# Mutating a minibinder against a Vitreoscilla surface-adhesin protein E-like domain

The target was the surface-adhesin protein E-like domain-containing protein of Vitreoscilla: MVTQSKPWLGILGVVAILMLSACQTTSQVGPVGSWKALGDSANKNVKHEIDTQSIQKNGNVVTYRTRTVVDDIRLESLPNVPVFKTAVSTYQMQCRERSYRILDTELYNQKGVMINQQTFGHQVGYNLVTTGSAAKKQYDLVCPQ

The starting design, and first lead, was a 63-residue minibinder: MIEELRKKLTPEERKEFDEALERARRRAEESGNPSYFYWAVRAMALMYILMREDFPDFLKSFR

Folding the sequences together gives this model.
């Protein structure tokens, strides 16, 4: 009695691999993270969040991602900025200096599609963390107290 | 436009904004890279939206 006349199980495995590659790679554009709320802007139209799983400490410097969500995108439009729903920014905080910079920001529309990217880089200096700022809430979370 | 952002600012913020613009314009001239000025204006506008309470301090970071 021959027990292996159906070697087609390998063919099914190939189909599953192709389906995973096509579906997950192309449809996963957008911010993925463990987003914790940091509070709202004064006008309550802009919500600040931090990806707690993105926090990487390298000595005195902490790198992390934030998400900024605009509730009513019409209230935050300016002519020289694409209208966006969500921004994901990469920060670099110098904990002893209480200063930070944004390395880059990715902008997404209401459908979650990335529509723009702004790199800040070394063209701007570090910003001091001041009381009452959104950066202060980030500092309190990522830096030793 | 620069004017639309400028109109939204307090008088103190406008002073810092005008000074940051002048530093950015001078750097674009010295480097021969006019696109730096456009980039700087866009960075300021974006920061105004993203981090409104931090915006005055961000303006000071243009050196």
């Amino acid at each position: 009695m021959v027990t292996q006349s159906k070697p087609w199980l390998g063919i099914l495995g190939v189909v599953a691999i192709l389906m995973l590659s096509a579906c997950q790679t192309t449809s996963q554009v957008g911010p993925v993270g463990s987003w914790k709320a940091l509070g709202d802007s004064a006008n309550k139209n802009v919500k600040h969040e931090i990806d707690t799983q993105s926090i990487q400490k390298n000595g005195n410097v902490v790198t992390y991602r934030t998400r900024t969500v605009v509730d009513d995108i019409r209230l935050e439009s300016l002519p020289n900025v694409p209208v966006f729903k969500t921004a994901v920014s990469t920060y670099q905080m110098q904990c002893r200096e209480r200063s930070y910079r944004i390395l880059d920001t990715e902008l997404y529309n209401q459908k979650g599609v990335m529509i723009n990217q702004q790199t800040f880089g070394h063209q701007v200096g570090y910003n001091l963390v001041t009381t009452g700022s959104a950066a202060k809430k980030q500092y309190d979370l990522v830096c030793p107290q | 436009m620069i004017e639309e952002l400028r109109k939204k600012l307090t008088p103190e913020e406008r002073k810092e904004f005008d000074e940051a613009l002048e530093r950015a314009r001078r750097r674009a001239e010295e480097s021969g890279n006019p696109s730096y000025f456009y980039w700087a204006v866009r960075a300021m506008a974006l920061m105004y939206i993203l981090m409104r309470e931090d915006f005055p301090d961000f303006l000071k970071s243009f050196r």

The site consisted mainly of strands and loops. The binder's third helix laid Leu46, Ile49 and Leu50 on a largely nonpolar patch around target Phe84, and Trp39 on target Phe120. In the following loop, binder Asp54 hydrogen-bonded to the backbone of target Ala134 and Ala135, at the start of a helix. All structures and effects on binding described here were computed, not measured, and may be mistaken.

## M51Y

M51Y was predicted to be tolerated, leaving the lead unchanged. Binder Met51, just past helix 3, had rested against target Tyr91, Ala134 and Ala135. Tyrosine touched target His48 and Ala134 and hydrogen-bonded to Tyr91, apparently an even trade between packing and polar contact.

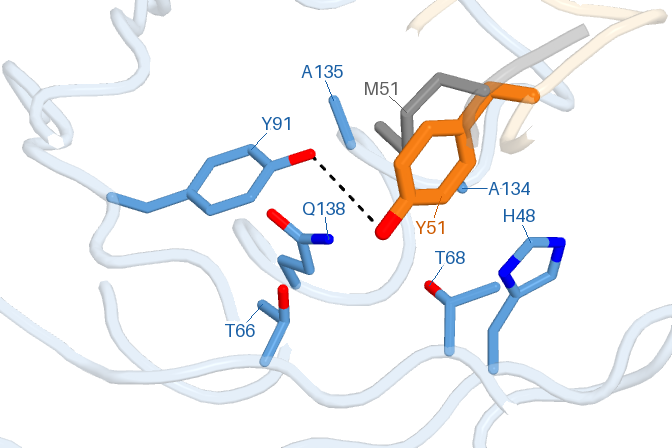
M51Y, with the old side chain in gray, the new one in orange, and target residues including His48, Tyr91 and Ala134 in blue. Dashes in these pictures mark polar contacts in a single prediction; only those that persist from model to model count as bonds in the text.

## K8P, M47I and E53V

The predicted effect of K8P, M47I and E53V was negative. Binder residue 8 lost target Leu78, residue 47 shifted from target Ile102 to Phe120, and residue 53 traded a hydrogen bond to the target's Ala42 backbone for contact with Ser133. Proline may also have disturbed helix 1, but the three effects could not be separated.

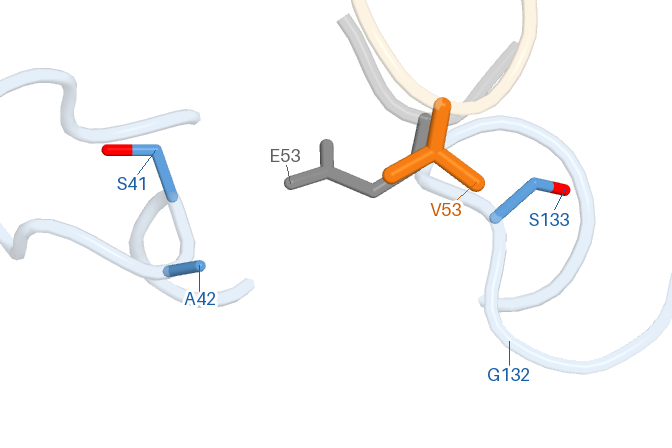
E53V beside target Ser41, Ala42 and Ser133.

## Y36A, I49Q and L50Y

Together, Y36A, I49Q and L50Y were predicted to be severely damaging. No reliable binding arrangement emerged. In the lead, binder Tyr36 had touched target Gln123, while Ile49 and Leu50 both met target Phe84. Removing a ring, adding polarity and adding bulk could each have spoiled the fit of helix 3.

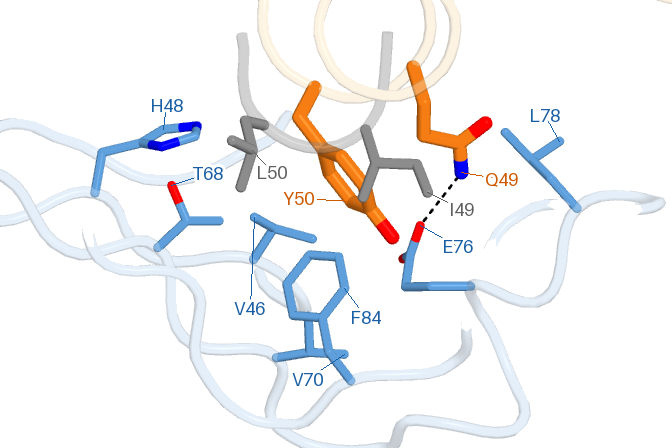
L50Y and I49Q near target Thr68, Leu78 and Phe84.

## K8Y, A45I and D57N

The variant with K8Y, A45I and D57N was predicted to bind more weakly. Binder Tyr8 kept target Leu78 and added Pro79, and binder Ile45 packed against target Val81, which alanine had only grazed. However, binder Asn57 lacked the aspartate's hydrogen bond to target Thr130, and binder Ile49 lost target Glu76. These losses may have outweighed the extra packing.

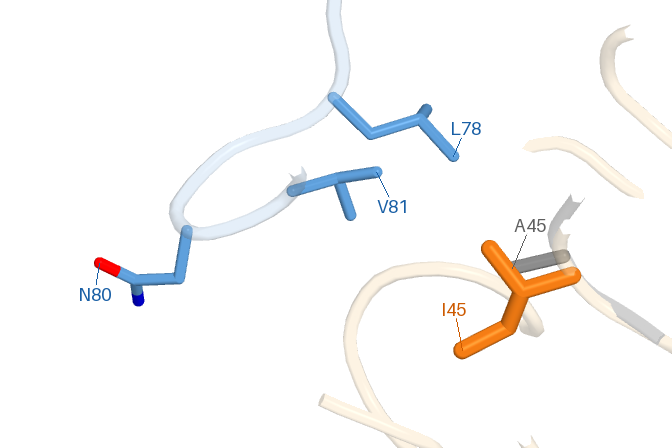
A45I with target Leu78, Asn80 and Val81.

## E53W

E53W had a neutral predicted effect and was not kept. The binder loop gave up its hydrogen bond to the target's Ala42 backbone, while the indole lay against target Ser41, Val46, His48 and Ala134. Covering more surface perhaps just compensated for the missing bond.

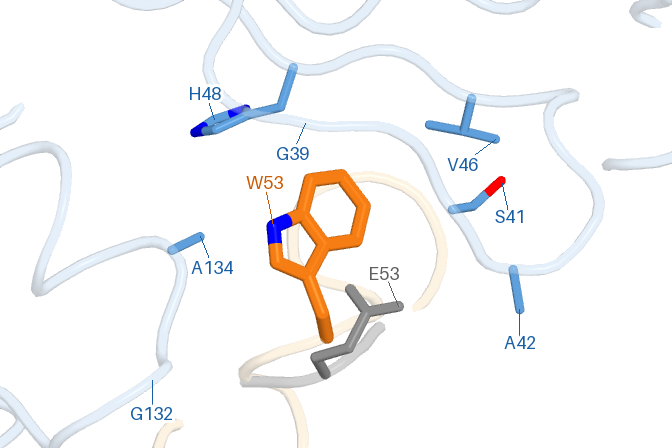
E53W among target Ser41, Val46, His48 and Ala134.

## K8L, Y36N and D54L

The predicted effect of K8L, Y36N and D54L was strongly negative. The binder could no longer be placed with confidence. Its Lys8 and Tyr36 had touched target Leu78 and Gln123, while Asp54 had hydrogen-bonded to target Tyr100, Ser133 and the adjoining backbone. A carboxylate suits the exposed NH groups at the start of a helix, and leucine cannot satisfy them, making D54L a plausible but unproven cause.

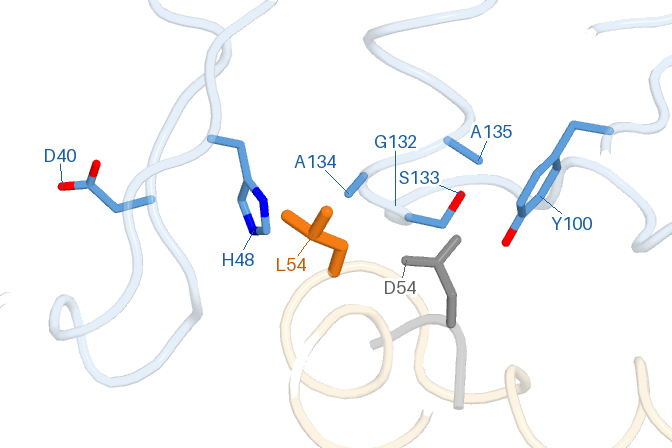
D54L laid onto the earlier design's pose, near target Tyr100, Ser133, Ala134 and Ala135.

## L46F

L46F was predicted to bind about as well as the current lead, which stayed in place. At this helix 3 position, phenylalanine retained target Val81, Thr105, Leu107 and Gln118 and exchanged Phe84 for Phe120. Binder Trp39 meanwhile lost target Phe120 and Val124, so the larger residue seemed mainly to redistribute the packing.

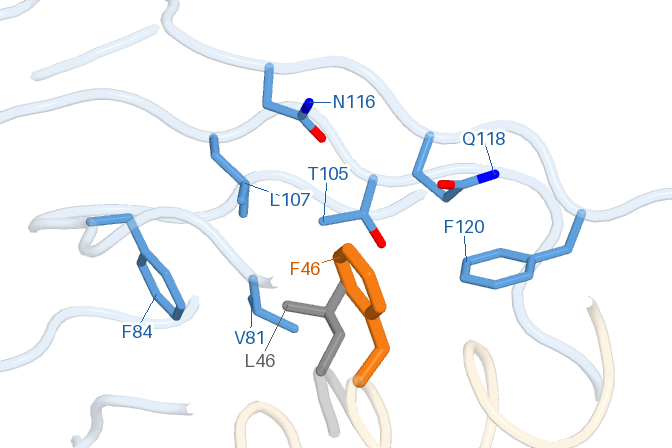
L46F among target Val81, Phe84, Leu107 and Phe120.

## M51L

Predicted binding changed little with M51L, and methionine was retained. Leucine touched target Ile102 in place of Tyr91, Ala134 and Ala135. Taken with M51Y, this suggested that the binder's loop position could accommodate several sizeable, mostly nonpolar side chains.

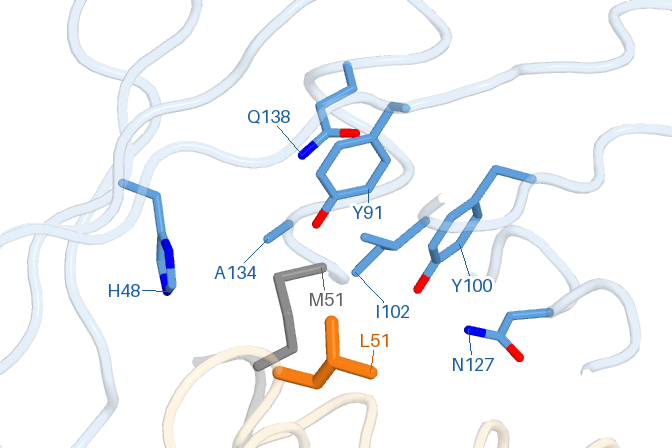
M51L near target Tyr91, Ile102 and Ala134.

## D54Q

D54Q was predicted to be tolerated, without displacing the lead. Glutamine kept the hydrogen bond to target Ser133 but lost those to Tyr100 and the helix backbone, while binder Met51 gained contact with target Tyr100. The full aspartate network therefore appeared dispensable when another polar residue took its place.

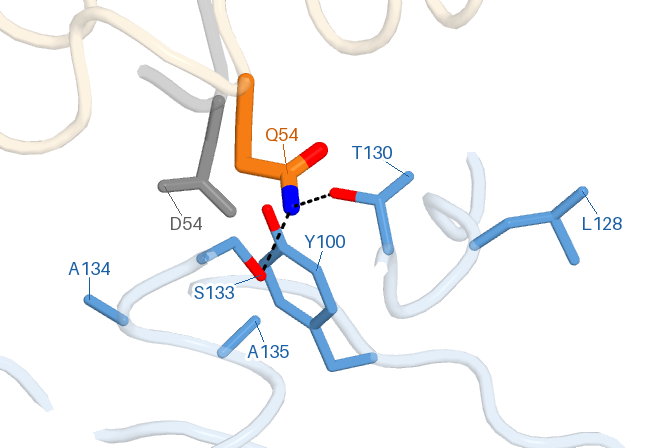
D54Q beside target Tyr100, Ser133 and Ala134.

## R42L

On its own, R42L was predicted to be damaging. From helix 3, binder Arg42 had lain against target Pro82 and hydrogen-bonded to Asn116. Leucine merely brushed target Val81 and Gln118. It probably lacked the reach and polar tip that had let arginine serve both partners.

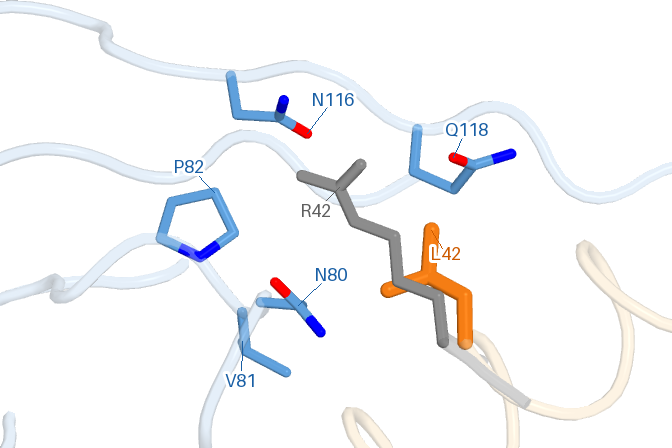
R42L with target Val81, Pro82, Asn116 and Gln118.

## Y36F, M51F and S61A

Combining Y36F, M51F and S61A had a negative predicted effect. Binder Phe36 still touched target Gln123, and Phe51 met target His48, Tyr91 and Ile102. Binder Ala61 preserved the backbone hydrogen bond with target Gly125 but, having no hydroxyl, lost the bond to Asn127. Binder Asp54 also lost its bond to target Ala134. Reduced polar contact may explain the result, although no mutation was isolated.

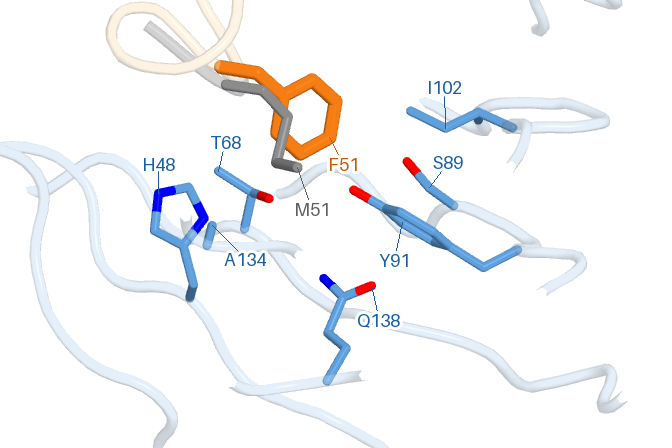
M51F near target His48, Tyr91 and Ile102.

## E53V, S61L and F62M

With E53V, S61L and F62M, the design was predicted to bind far more weakly. Its position on the target became uncertain. Binder Glu53 and Ser61 had hydrogen-bonded to target Ala42 and Asn127, and binder Phe62 had leaned on target Val124. Nonpolar side chains could not reproduce those bonds, which may have contributed.

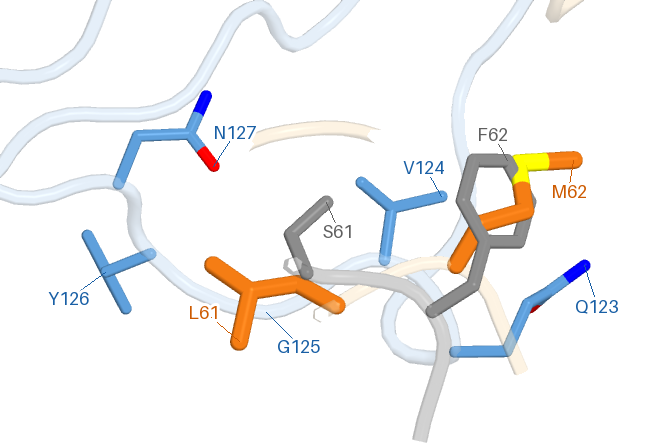
S61L and F62M alongside target Val124, Gly125 and Asn127.

## L50I

L50I was predicted to be highly advantageous, and this variant became the current lead. Leucine had contacted target Thr68, Phe84 and Thr105, whereas isoleucine sat against Ala87 and Thr105. Elsewhere, binder Met1, Trp39 and Met47 gained target Pro79, Gln118 and Phe120, respectively, while some other contacts disappeared.

The two side chains have the same size, but isoleucine branches closer to the backbone, which may have seated helix 3 better on the target's strands. Similar outlying shifts had accompanied neutral variants, however, so the contacts did not account for the size of the gain.

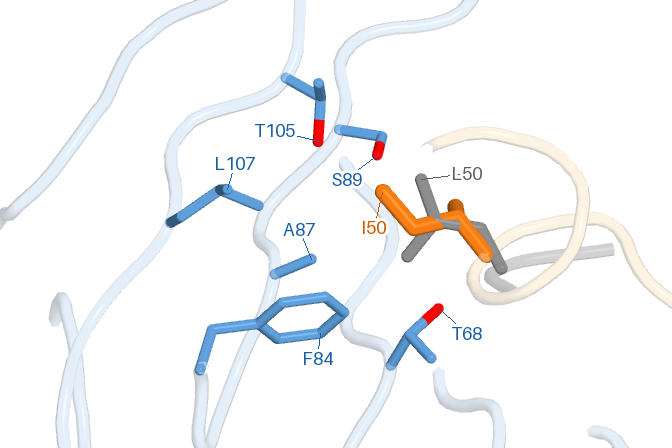
L50I among target Thr68, Phe84, Ala87 and Thr105.

## M47Q, M51F and P56K

Added to L50I, the mutations M47Q, M51F and P56K had a positive predicted effect, and all were carried forward. Binder Met47 had packed against target Ile102, Thr105 and Phe120, but glutamine made only glancing contacts. Binder residue 51 moved from target Tyr100 to Ala134, and the backbone of binder Ile50 gained a hydrogen bond to target Thr68.

Binder residue 56 made no lasting target contact before or after, so any effect of replacing proline probably arose within helix 4. The gain belonged to the combination, particularly as M51F had also appeared in a variant predicted to bind more weakly.

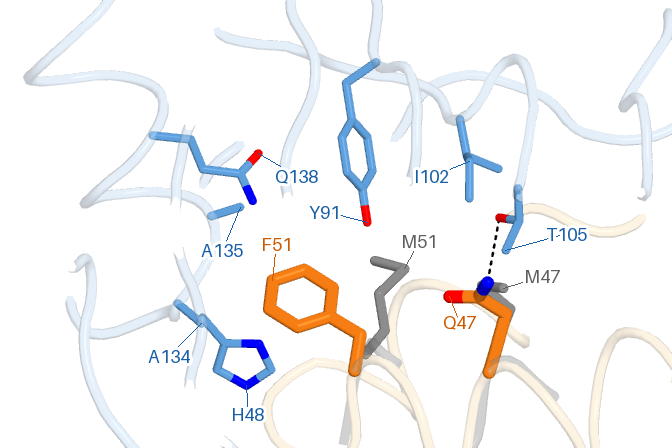
M51F and M47Q near target Tyr91, Ile102, Thr105 and Ala134.

## K8M, Q47V and E53N

Against the new lead, K8M, Q47V and E53N were predicted to be very damaging. Binder Met8 kept target Leu78, and Val47 reached target Phe120. In this lead, binder Glu53 had touched target Ser41 and Ala134 and hydrogen-bonded to His48, but the shorter asparagine found no stable partner. Nearby binder Phe51 and Asp54 also lost contacts, suggesting a loosened loop.

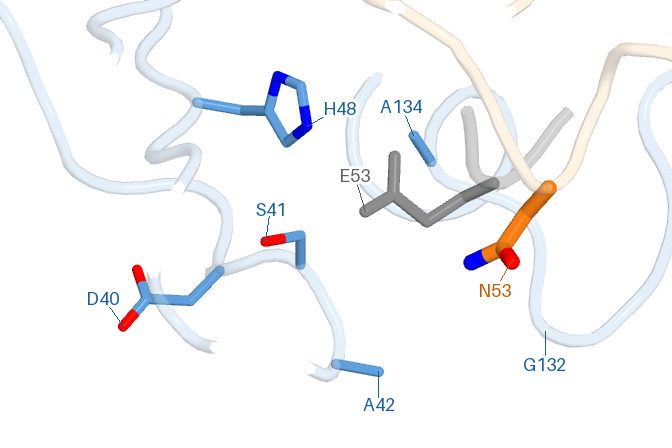
E53N beside target Ser41, His48 and Ala134.

## I2V

The predicted effect of I2V was neutral, and the lead kept isoleucine. Neither side chain engaged the target consistently from this position in helix 1, so removing one carbon presumably mattered little.

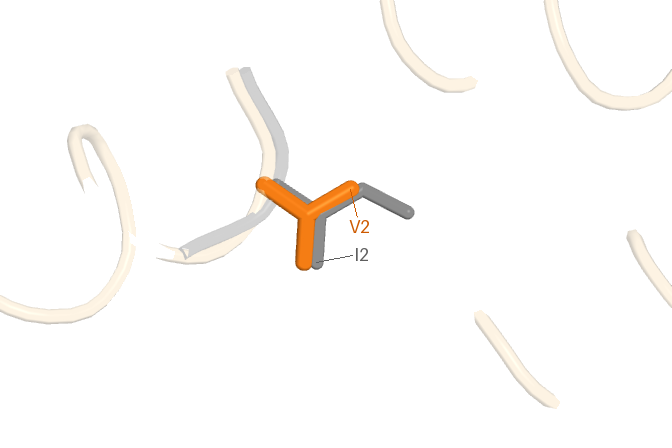
I2V, with no target residue close enough to be drawn.

## L46D, I50M and S61N

Much weaker binding was predicted for L46D, I50M and S61N. The modelled complex was too uncertain to interpret. Binder Leu46 had packed against target Val81, Phe84 and Leu107, Ile50 against target Phe84 and Ala87, and Ser61 had shared a backbone bond with target Gly125. Burying aspartate among nonpolar groups was probably costly, though the other mutations may have contributed.

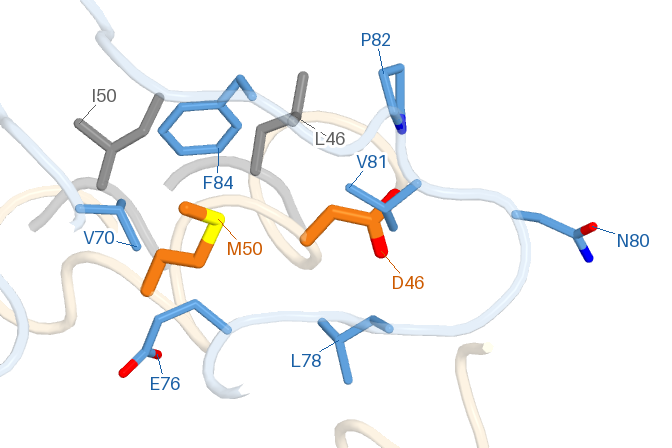
I50M and L46D laid onto the earlier design's pose, near target Leu78, Val81 and Phe84.

## I50W, D54N and D57T

I50W, D54N and D57T together had a strongly negative predicted effect. No dependable pose was found. Tryptophan may have been too large for the space binder Ile50 had filled beside target Phe84 and Ala87. The other mutations removed binder charges near target Ala134 and Asn127, so bulk alone could not be blamed.

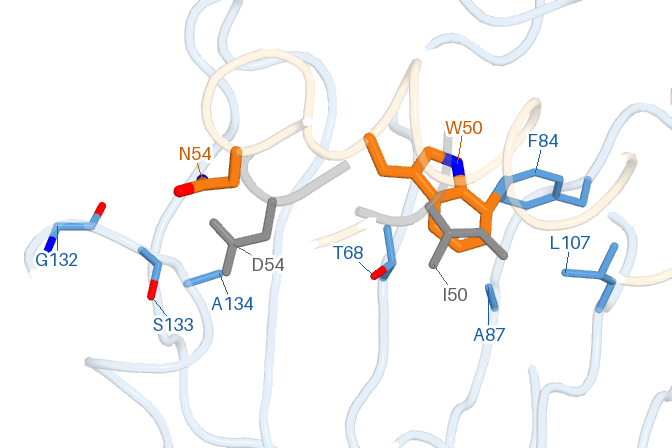
I50W and D54N with target Phe84, Ala87, Ser133 and Ala134.

## E53Y

E53Y alone was predicted to be severely damaging, and the lead stood. Tyrosine kept target Ala134 but lost Ser41 and the hydrogen bond to His48, while binder Phe58 lost target Phe120. Since tryptophan had been tolerated here in the starting design, ring size was an insufficient explanation. Glutamate may have become more valuable once it engaged target His48.

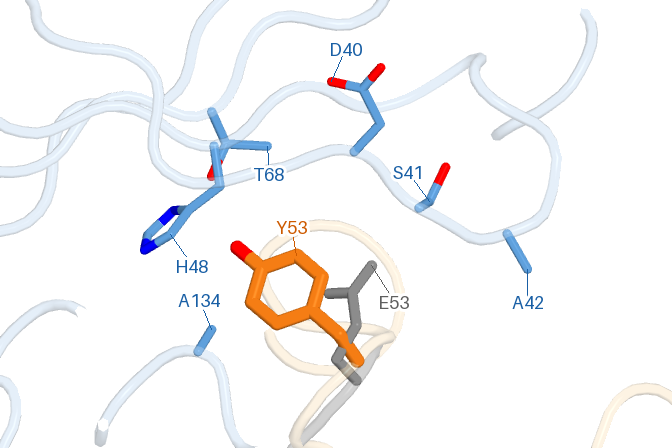
E53Y near target Ser41, His48 and Ala134.

## The design with M47Q, L50I, M51F and P56K

The best design carried M47Q, L50I, M51F and P56K: MIEELRKKLTPEERKEFDEALERARRRAEESGNPSYFYWAVRAMALQYIIFREDFKDFLKSFR

It was predicted to bind far more tightly than the starting design, and its interface was modelled with confidence.

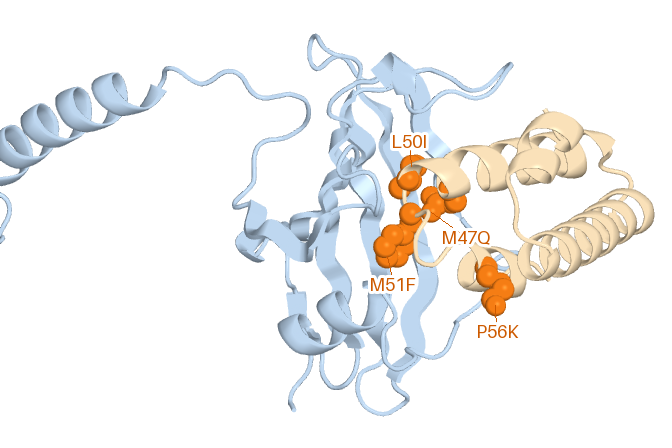
The final complex, with the target in pale blue, the binder in pale orange, and the side chains changed by M47Q, L50I, M51F and P56K as orange spheres.

## What the predictions favored

The predictions favored a nonpolar face on binder helix 3, with Leu46, Ile49 and Ile50 around target Phe84. Isoleucine at binder position 50 gave the only gain traced to one mutation, and position 46 accepted leucine or phenylalanine. Binder Trp39 and Phe58 covered target Phe120, although neither was varied.

Around this core, the binder did best with polar groups: arginine rather than leucine at 42, glutamate at 53 to reach target His48, and aspartate at 54 beside the target helix, where glutamine was also tolerated in the starting design. Binder position 51 accommodated several large, mostly nonpolar residues.

The clearest changes to avoid were R42L and, in the final background, E53Y. Combined mutations argued less directly against charged or polar residues at binder positions 46 and 49, large rings at 50, and nonpolar replacements at 54 and 61.